User: Which surface does this 65-residue minibinder cover on its target, an Actinomycetes beta-ketoacyl-[acyl-carrier-protein] synthase III N-terminal domain-containing protein?
Target: MTMATVITSTALSPADESGSAIGYAASAGSVCLAQAGLTAADVDVLINVGVYRDSNISEPSVAALIQKRIGINLEYLHDPDRRAAFSFDLMNGACGVLNAVQAAGALLATGSARRVLVVSADTHPSMDPSKAGTAGFPYASTGAALLLERTDDARGFGRVYHRSAPGTHGVNGYLPLDEAGSEGRNTVVVDCDGGVLERMLDLAVESVRGCLAAEDGTDTEGAAAFLDRTLLITSQPAPDFPAQLAKRLGVASDAAVTVEGVQGDPHTSALAYGFRQAQDAGRLTGFDRILFLAVGAGLSSAASLYRLADDSEGAAC
Starting binder: MDETDIEDKMFYELGKIIKEILKDDDLTVKEAMKKMKPLADRYKDPMIYQILYSFVSHFLFIRRH

Predicted structure:
Amino acid sequence: MTMATVITSTALSPADESGSAIGYAASAGSVCLAQAGLTAADVDVLINVGVYRDSNISEPSVAALIQKRIGINLEYLHDPDRRAAFSFDLMNGACGVLNAVQAAGALLATGSARRVLVVSADTHPSMDPSKAGTAGFPYASTGAALLLERTDDARGFGRVYHRSAPGTHGVNGYLPLDEAGSEGRNTVVVDCDGGVLERMLDLAVESVRGCLAAEDGTDTEGAAAFLDRTLLITSQPAPDFPAQLAKRLGVASDAAVTVEGVQGDPHTSALAYGFRQAQDAGRLTGFDRILFLAVGAGLSSAASLYRLADDSEGAAC
Amino acid sequence: MDETDIEDKMFYELGKIIKEILKDDDLTVKEAMKKMKPLADRYKDPMIYQILYSFVSHFLFIRRH
């Protein structure tokens, strides 16, 4: 393993009156590139992990709509290698962003891409912002982007570990055709059974412990001691979920990021929001690593350790 | 092979196929789907099916000319 996948830029899109997930993802993607001193022409692959969007549109793919809105692909003719830019959807609820890290890692390692832009957004399909973060649609209106690149130093994502709880469900999104009336494609119902948050928390704990066991197997310190130098950035299906997870893991609540400034579950954007907000607040300083933890419908969970700058390579790194 | 190992192998194979597709400006959607079919048949994973649909969208909606 001589190469790692690192986050080189991030951006969050504020919700606006449009309620357009495609717009939010495209705005975040464009800002993310500009902050890195890049343009749409510098992106080889765009991966959309956002799920809930404008009018439940499914044709064309959401990634293609976002790609076109940003202008990726229009610049490929100026690439001296003449490589076509490409986009695809990789939807796996709250976990999709970590699946995108896996896919980006492979694309970067094989040389298929130099730069991968991951975008996420969720909005109520009606595009009415007042319906987000409600009992019928618990997800916040969000938009985010992560720019992923290859590095040959010790920073970045480790292996992504998955865990599932098959046969246990509690989150269903569907179009209630018998109740839809004149709303048509502009509605959705997300049903959550009682107890689903506790089951998500149980699965998240299992996922974290599995990740730590696989990564920390050569360390003589216990899991709690290892977590002392680790910042938790997690899914947020409820406002106190990060704190509840920290409590279960025996770490201080201030070592877990709570996403602020959103109404509802930041869902597919939760990890990006947590990372950017922690970065902006100066909270990455003082930690060796981040534990990214996603959990959601399936139920499924994914976890990955992200290594911040490694002093073992000396000060020049 | 656990879920993590299977997904890692699947995405590695995907990366190699995407590299082949991106190198060929004249590749048709039919030719791209033919390259993807063995991966889809082997893994039968919903994420691969999403990527297949995205190839169709890419060639029909973005279309490089």

Reply: Its first and third helices cover the target's strand residues F86 and F88, nearby L90, and a helical face bearing A103 and L107. The target's R159 and H162 lie at one end of the site, P60 and S61 at the other. All structures and binding effects here are computed, not measured, and may be mistaken.

User: Binder E3 grazes target H162, R163 and S164, while F55 packs on target F86. What do E3→Q and F55→H do together?

Reply: The design scores far below the start, with no reliable pose. A more polar ring may suit F86 poorly, but the two mutations cannot be separated here.

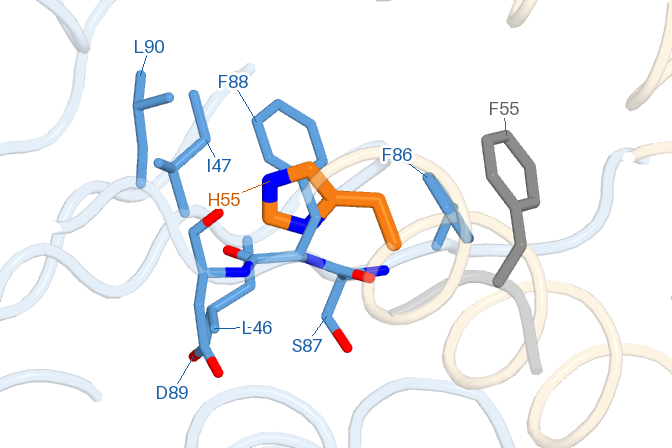
F55→H overlaid on the earlier pose near target F86 and F88, with the old side chain gray, the new one orange and target residues blue. The close-ups each come from a single predicted structure, whose polar contacts are dashed; some don't hold up in repeat predictions, and the text doesn't count them.

User: What about R64→V, in the binder's tail, where arginine has no lasting target contact?

Reply: It is predicted to be harmless but no improvement, so the start stays. Valine finds no steady partner either, which probably explains the indifference.

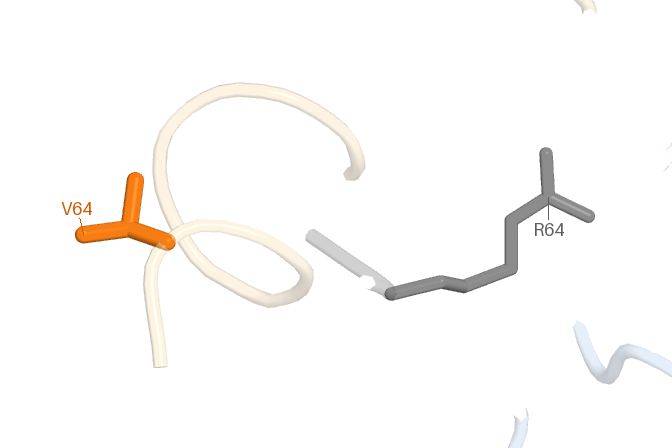
R64→V, with the old binder overlaid on the new pose and no target residue close enough to draw.

User: Binder K16 rests on target T110. What if K16→Q accompanies E3→D, at that lightly touching glutamate?

Reply: The pair scores about level with the start and is not kept. Q16 still rests on T110 and D3 has no steady contact, suggesting that this packing needs no positive charge.

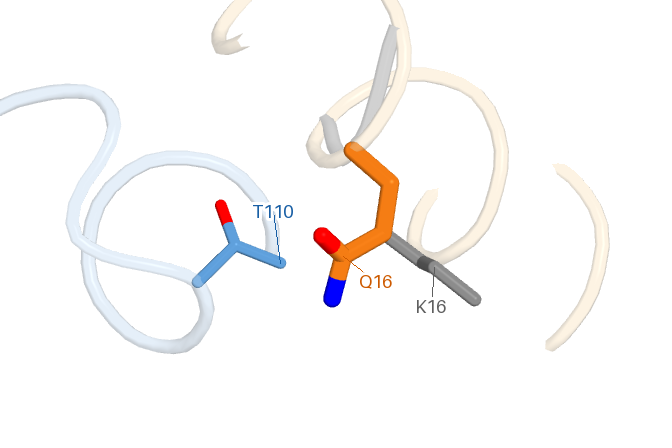
K16→Q beside target T110.

User: And F55→Q alone, replacing the ring against target F86?

Reply: That is predicted to bind more weakly. Q55 still meets F86 and hydrogen-bonds to the target's S87 backbone, but binder H58 loses its packing on F86. The new bond probably cannot replace a nonpolar ring.

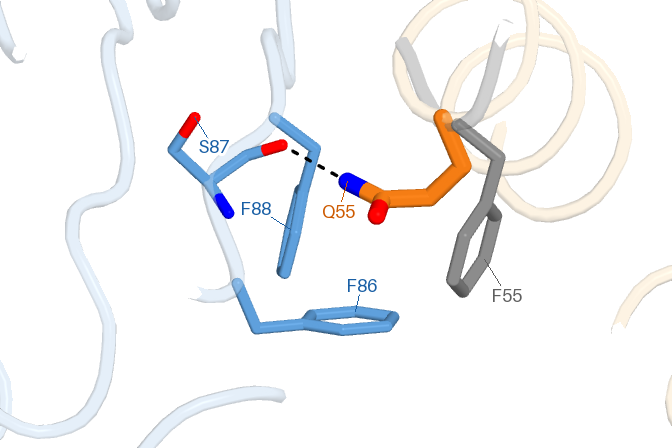
F55→Q among target F86, S87 and F88.

User: Binder S54 packs on target F88 and hydrogen-bonds to the D89 backbone, while I62 lies against target A64, Q67 and K68. How do S54→D and I62→Y fare?

Reply: The calculation strongly disfavors them and yields no trustworthy pose. An acid near the target's D89 could be repelled, or tyrosine could crowd its site; this design cannot tell which.

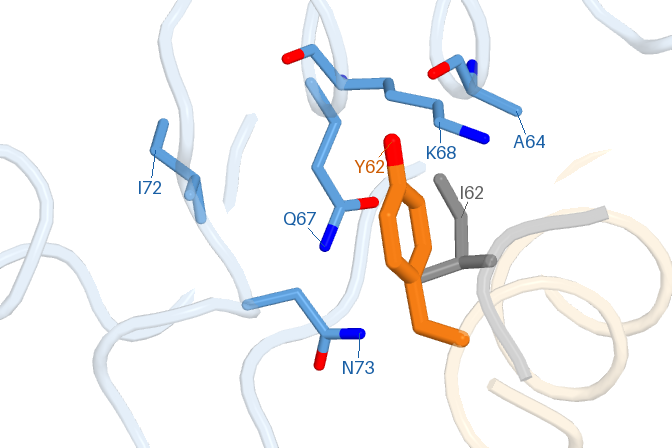
I62→Y overlaid on the earlier pose near target A64, Q67 and K68.

User: Binder Y12 packs on target T110. What does Y12→E do?

Reply: It is predicted to bind much more tightly, and becomes the best design so far. E12 only brushes target A106, while binder E3 gains a hydrogen bond to the target's S164 backbone. Removing the ring may let the helix settle differently, though the contacts do not explain so large a gain.

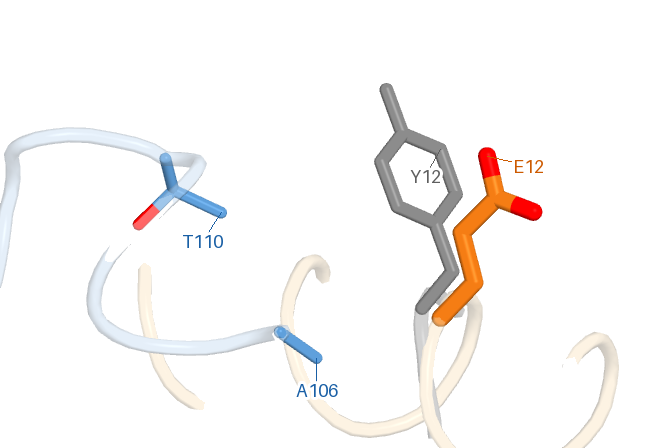
Y12→E near target A106 and T110.

User: With E12 carried forward, what about I51→Y, where isoleucine packs on target F88?

Reply: This is computed to be highly unfavorable, and the pose becomes uncertain. Tyrosine is probably too bulky or too polar for this hydrophobic spot.

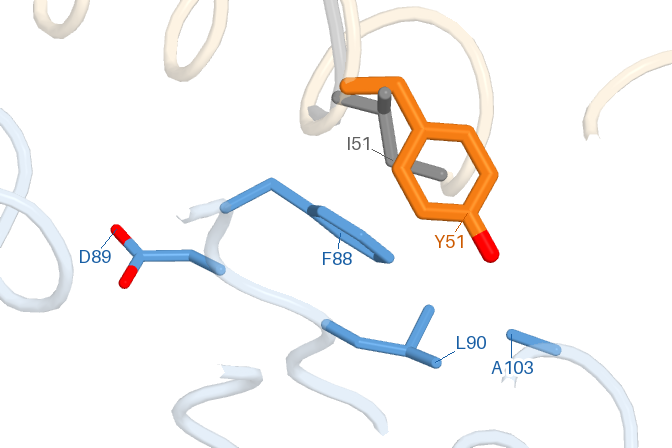
I51→Y near target F88, L90 and A103.

User: How does F55→Y do, adding a hydroxyl to the ring on target F86?

Reply: It scores below the best design so far, although Y55 still packs on F86. Histidine, glutamine and tyrosine are all more polar than phenylalanine, so the site seems to prefer a purely nonpolar group.

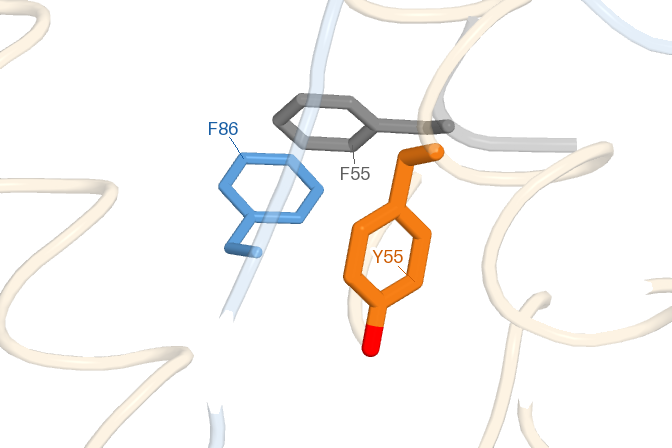
F55→Y against target F86.

User: Suppose I51→Q, at the contact with target F88, comes with F59→T, where the binder has no steady contact.

Reply: Predicted binding is much weaker, with no dependable pose. Lost hydrophobic packing at binder position 51 would fit the tyrosine result, but F59→T may contribute too.

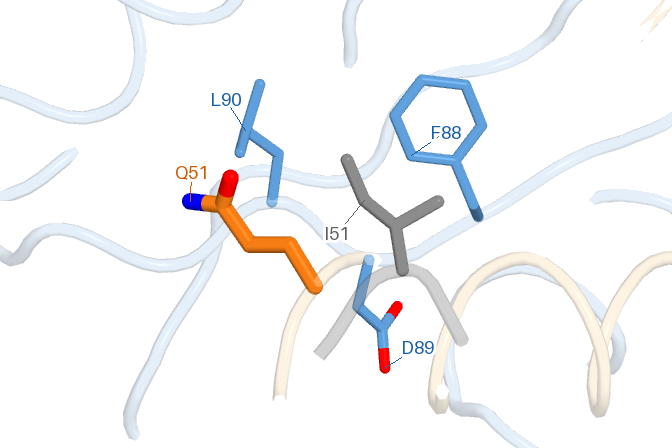
I51→Q near target F88, D89 and L90.

User: Binder I18 touches target F88 and L107. What happens with I18→V?

Reply: The calculation is about neutral, so I18 stays. Valine keeps L107 but misses F88, while binder I51 picks up target L90. A slightly smaller hydrophobic residue apparently suffices.

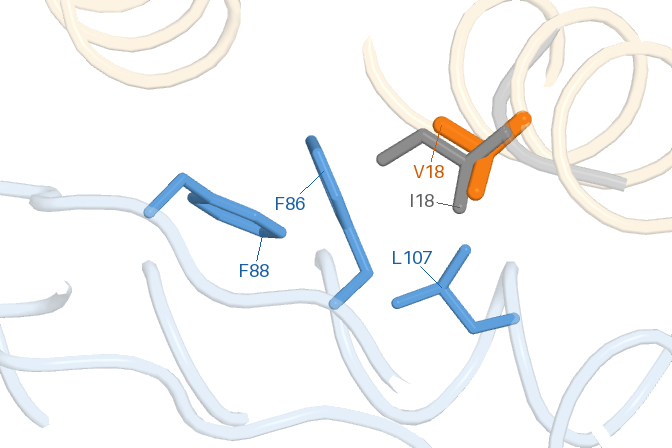
I18→V near target F86, F88 and L107.

User: And D8→N, where the aspartate forms a salt bridge with target R159?

Reply: It is predicted to be harmless, without displacing the best design so far. N8 packs on R159 and hydrogen-bonds to target Q102 and the V160 backbone, which may offset the lost charge pair.

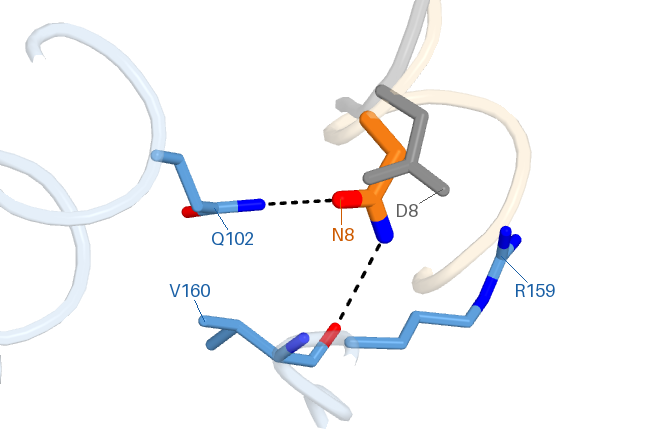
D8→N among target Q102, R159 and V160.

User: Binder E7 hydrogen-bonds to target N99 and H162, and S54 to the target's D89 backbone. What of E7→P with S54→A?

Reply: Together they are predicted to be very harmful, leaving no reliable pose. Proline can disrupt a helix and alanine lacks serine's hydroxyl, so either could be responsible.

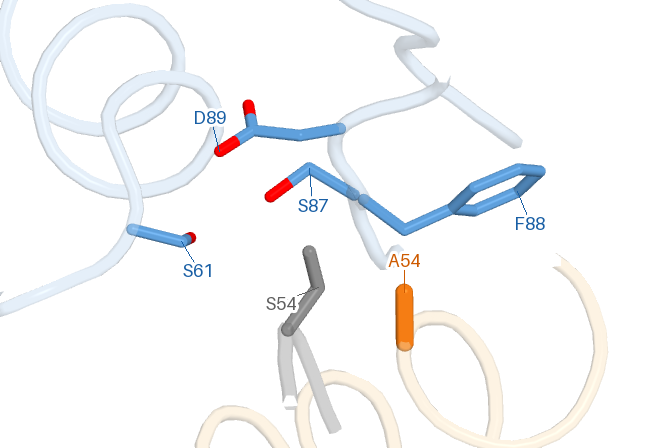
S54→A near target S61, F88 and D89.

User: Binder L22 skims target V45, A84, F86 and S112, while F61 packs on target P60, A64, L65 and K68. How about L22→M with F61→Y?

Reply: The calculation favors this pair, making it the best design so far. M22 packs on target V45, F86 and S112, and its backbone hydrogen-bonds to R83. Y61 keeps target P60 and makes a backbone hydrogen bond to K68. Methionine's flexible reach may fill its site better, but neither mutation can be credited alone.

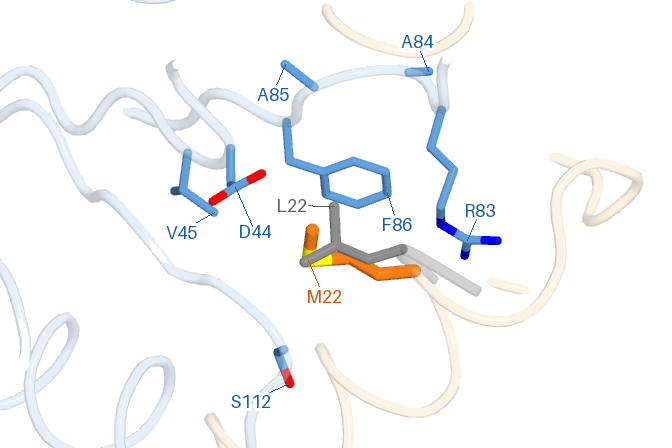
L22→M near target V45, R83, F86 and S112.

User: With M22 and Y61 now in place, what does S54→D do alone, beside target F88 and D89?

Reply: It scores far below the best design so far. D54 keeps the hydrogen bond to the target's D89 backbone but sits close to that residue's negative charge. Repulsion is the likely cause, and may also have hurt the earlier pairing with I62→Y.

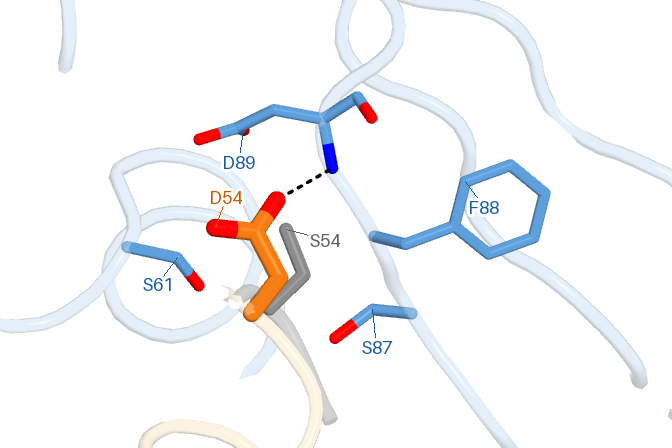
S54→D near target S61, F88 and D89.

User: In this binder, E7 packs on target H162 and K23 grazes target R83. What about E7→Q with K23→Y?

Reply: Predicted binding hardly changes, and neither is kept. Q7 hydrogen-bonds to target N99 and H162, while Y23 only brushes target R83, G111 and S112. A neutral polar side chain seems adequate at binder position 7.

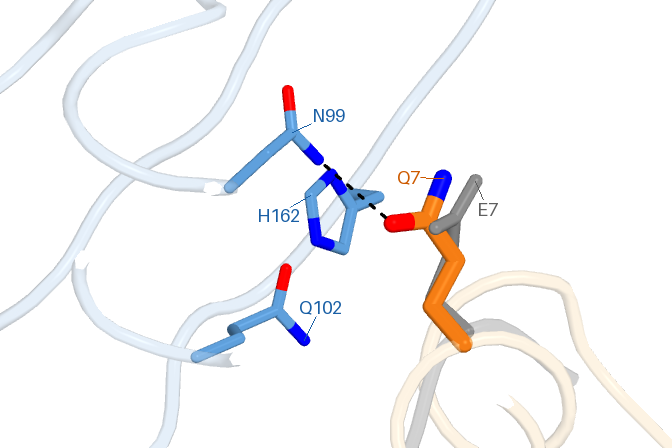
E7→Q beside target N99, Q102 and H162.

User: Binder S57 packs on target P60 and S61 and hydrogen-bonds to the S61 backbone. How does S57→Y fare with I18→V, at the contact with target F88 and L107?

Reply: The design scores about the same and is not adopted. V18 again keeps only L107. Y57 packs on target E59, P60 and S61, trading the backbone bond for one to E59, so this edge seems to have room for a ring.

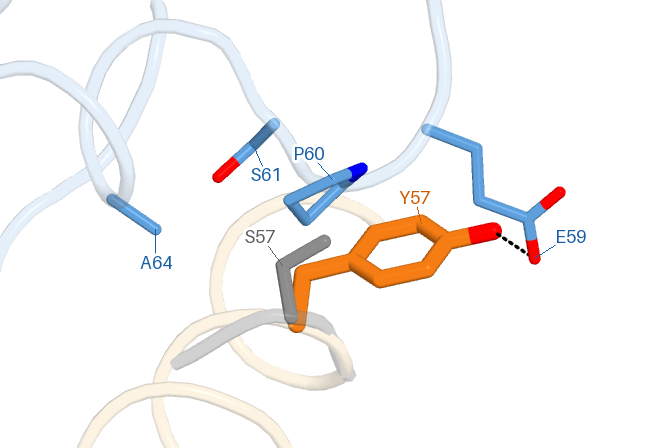
S57→Y near target E59, P60 and S61.

User: Which design is best overall?

Reply: The one carrying Y12→E, L22→M and F61→Y, which is predicted to bind much more tightly than the start, with a confidently modelled interface.
Final binder: MDETDIEDKMFEELGKIIKEIMKDDDLTVKEAMKKMKPLADRYKDPMIYQILYSFVSHFLYIRRH

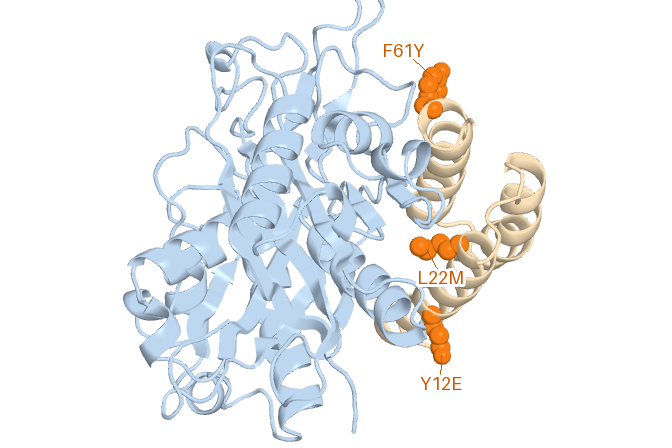
The final complex, with the target pale blue, the binder pale orange and side chains that differ from the start as orange spheres.

User: What does this target want from a binder?

Reply: The predictions favor nonpolar side chains over its hydrophobic center: binder F55 and I51 on target F86 and F88, isoleucine or valine at 18 on target L107, and F11 and M47 on target L90, although those two are never varied. Small, uncharged serine suits binder position 54, bonding to the target's D89 backbone.

Around that center, the calculation prefers glutamate to tyrosine at binder position 12, and favors M22 and Y61 as a pair. Binder T4, D5, E7 and D8 meet the target's R159 to H162 stretch, where neutral amides are tolerated at 7 or 8.

The predictions argue against an acid at binder position 54, more polar side chains at 55, and tyrosine at 51. Glutamine at 51 and proline at 7 are also suspect, though each appears only alongside another mutation.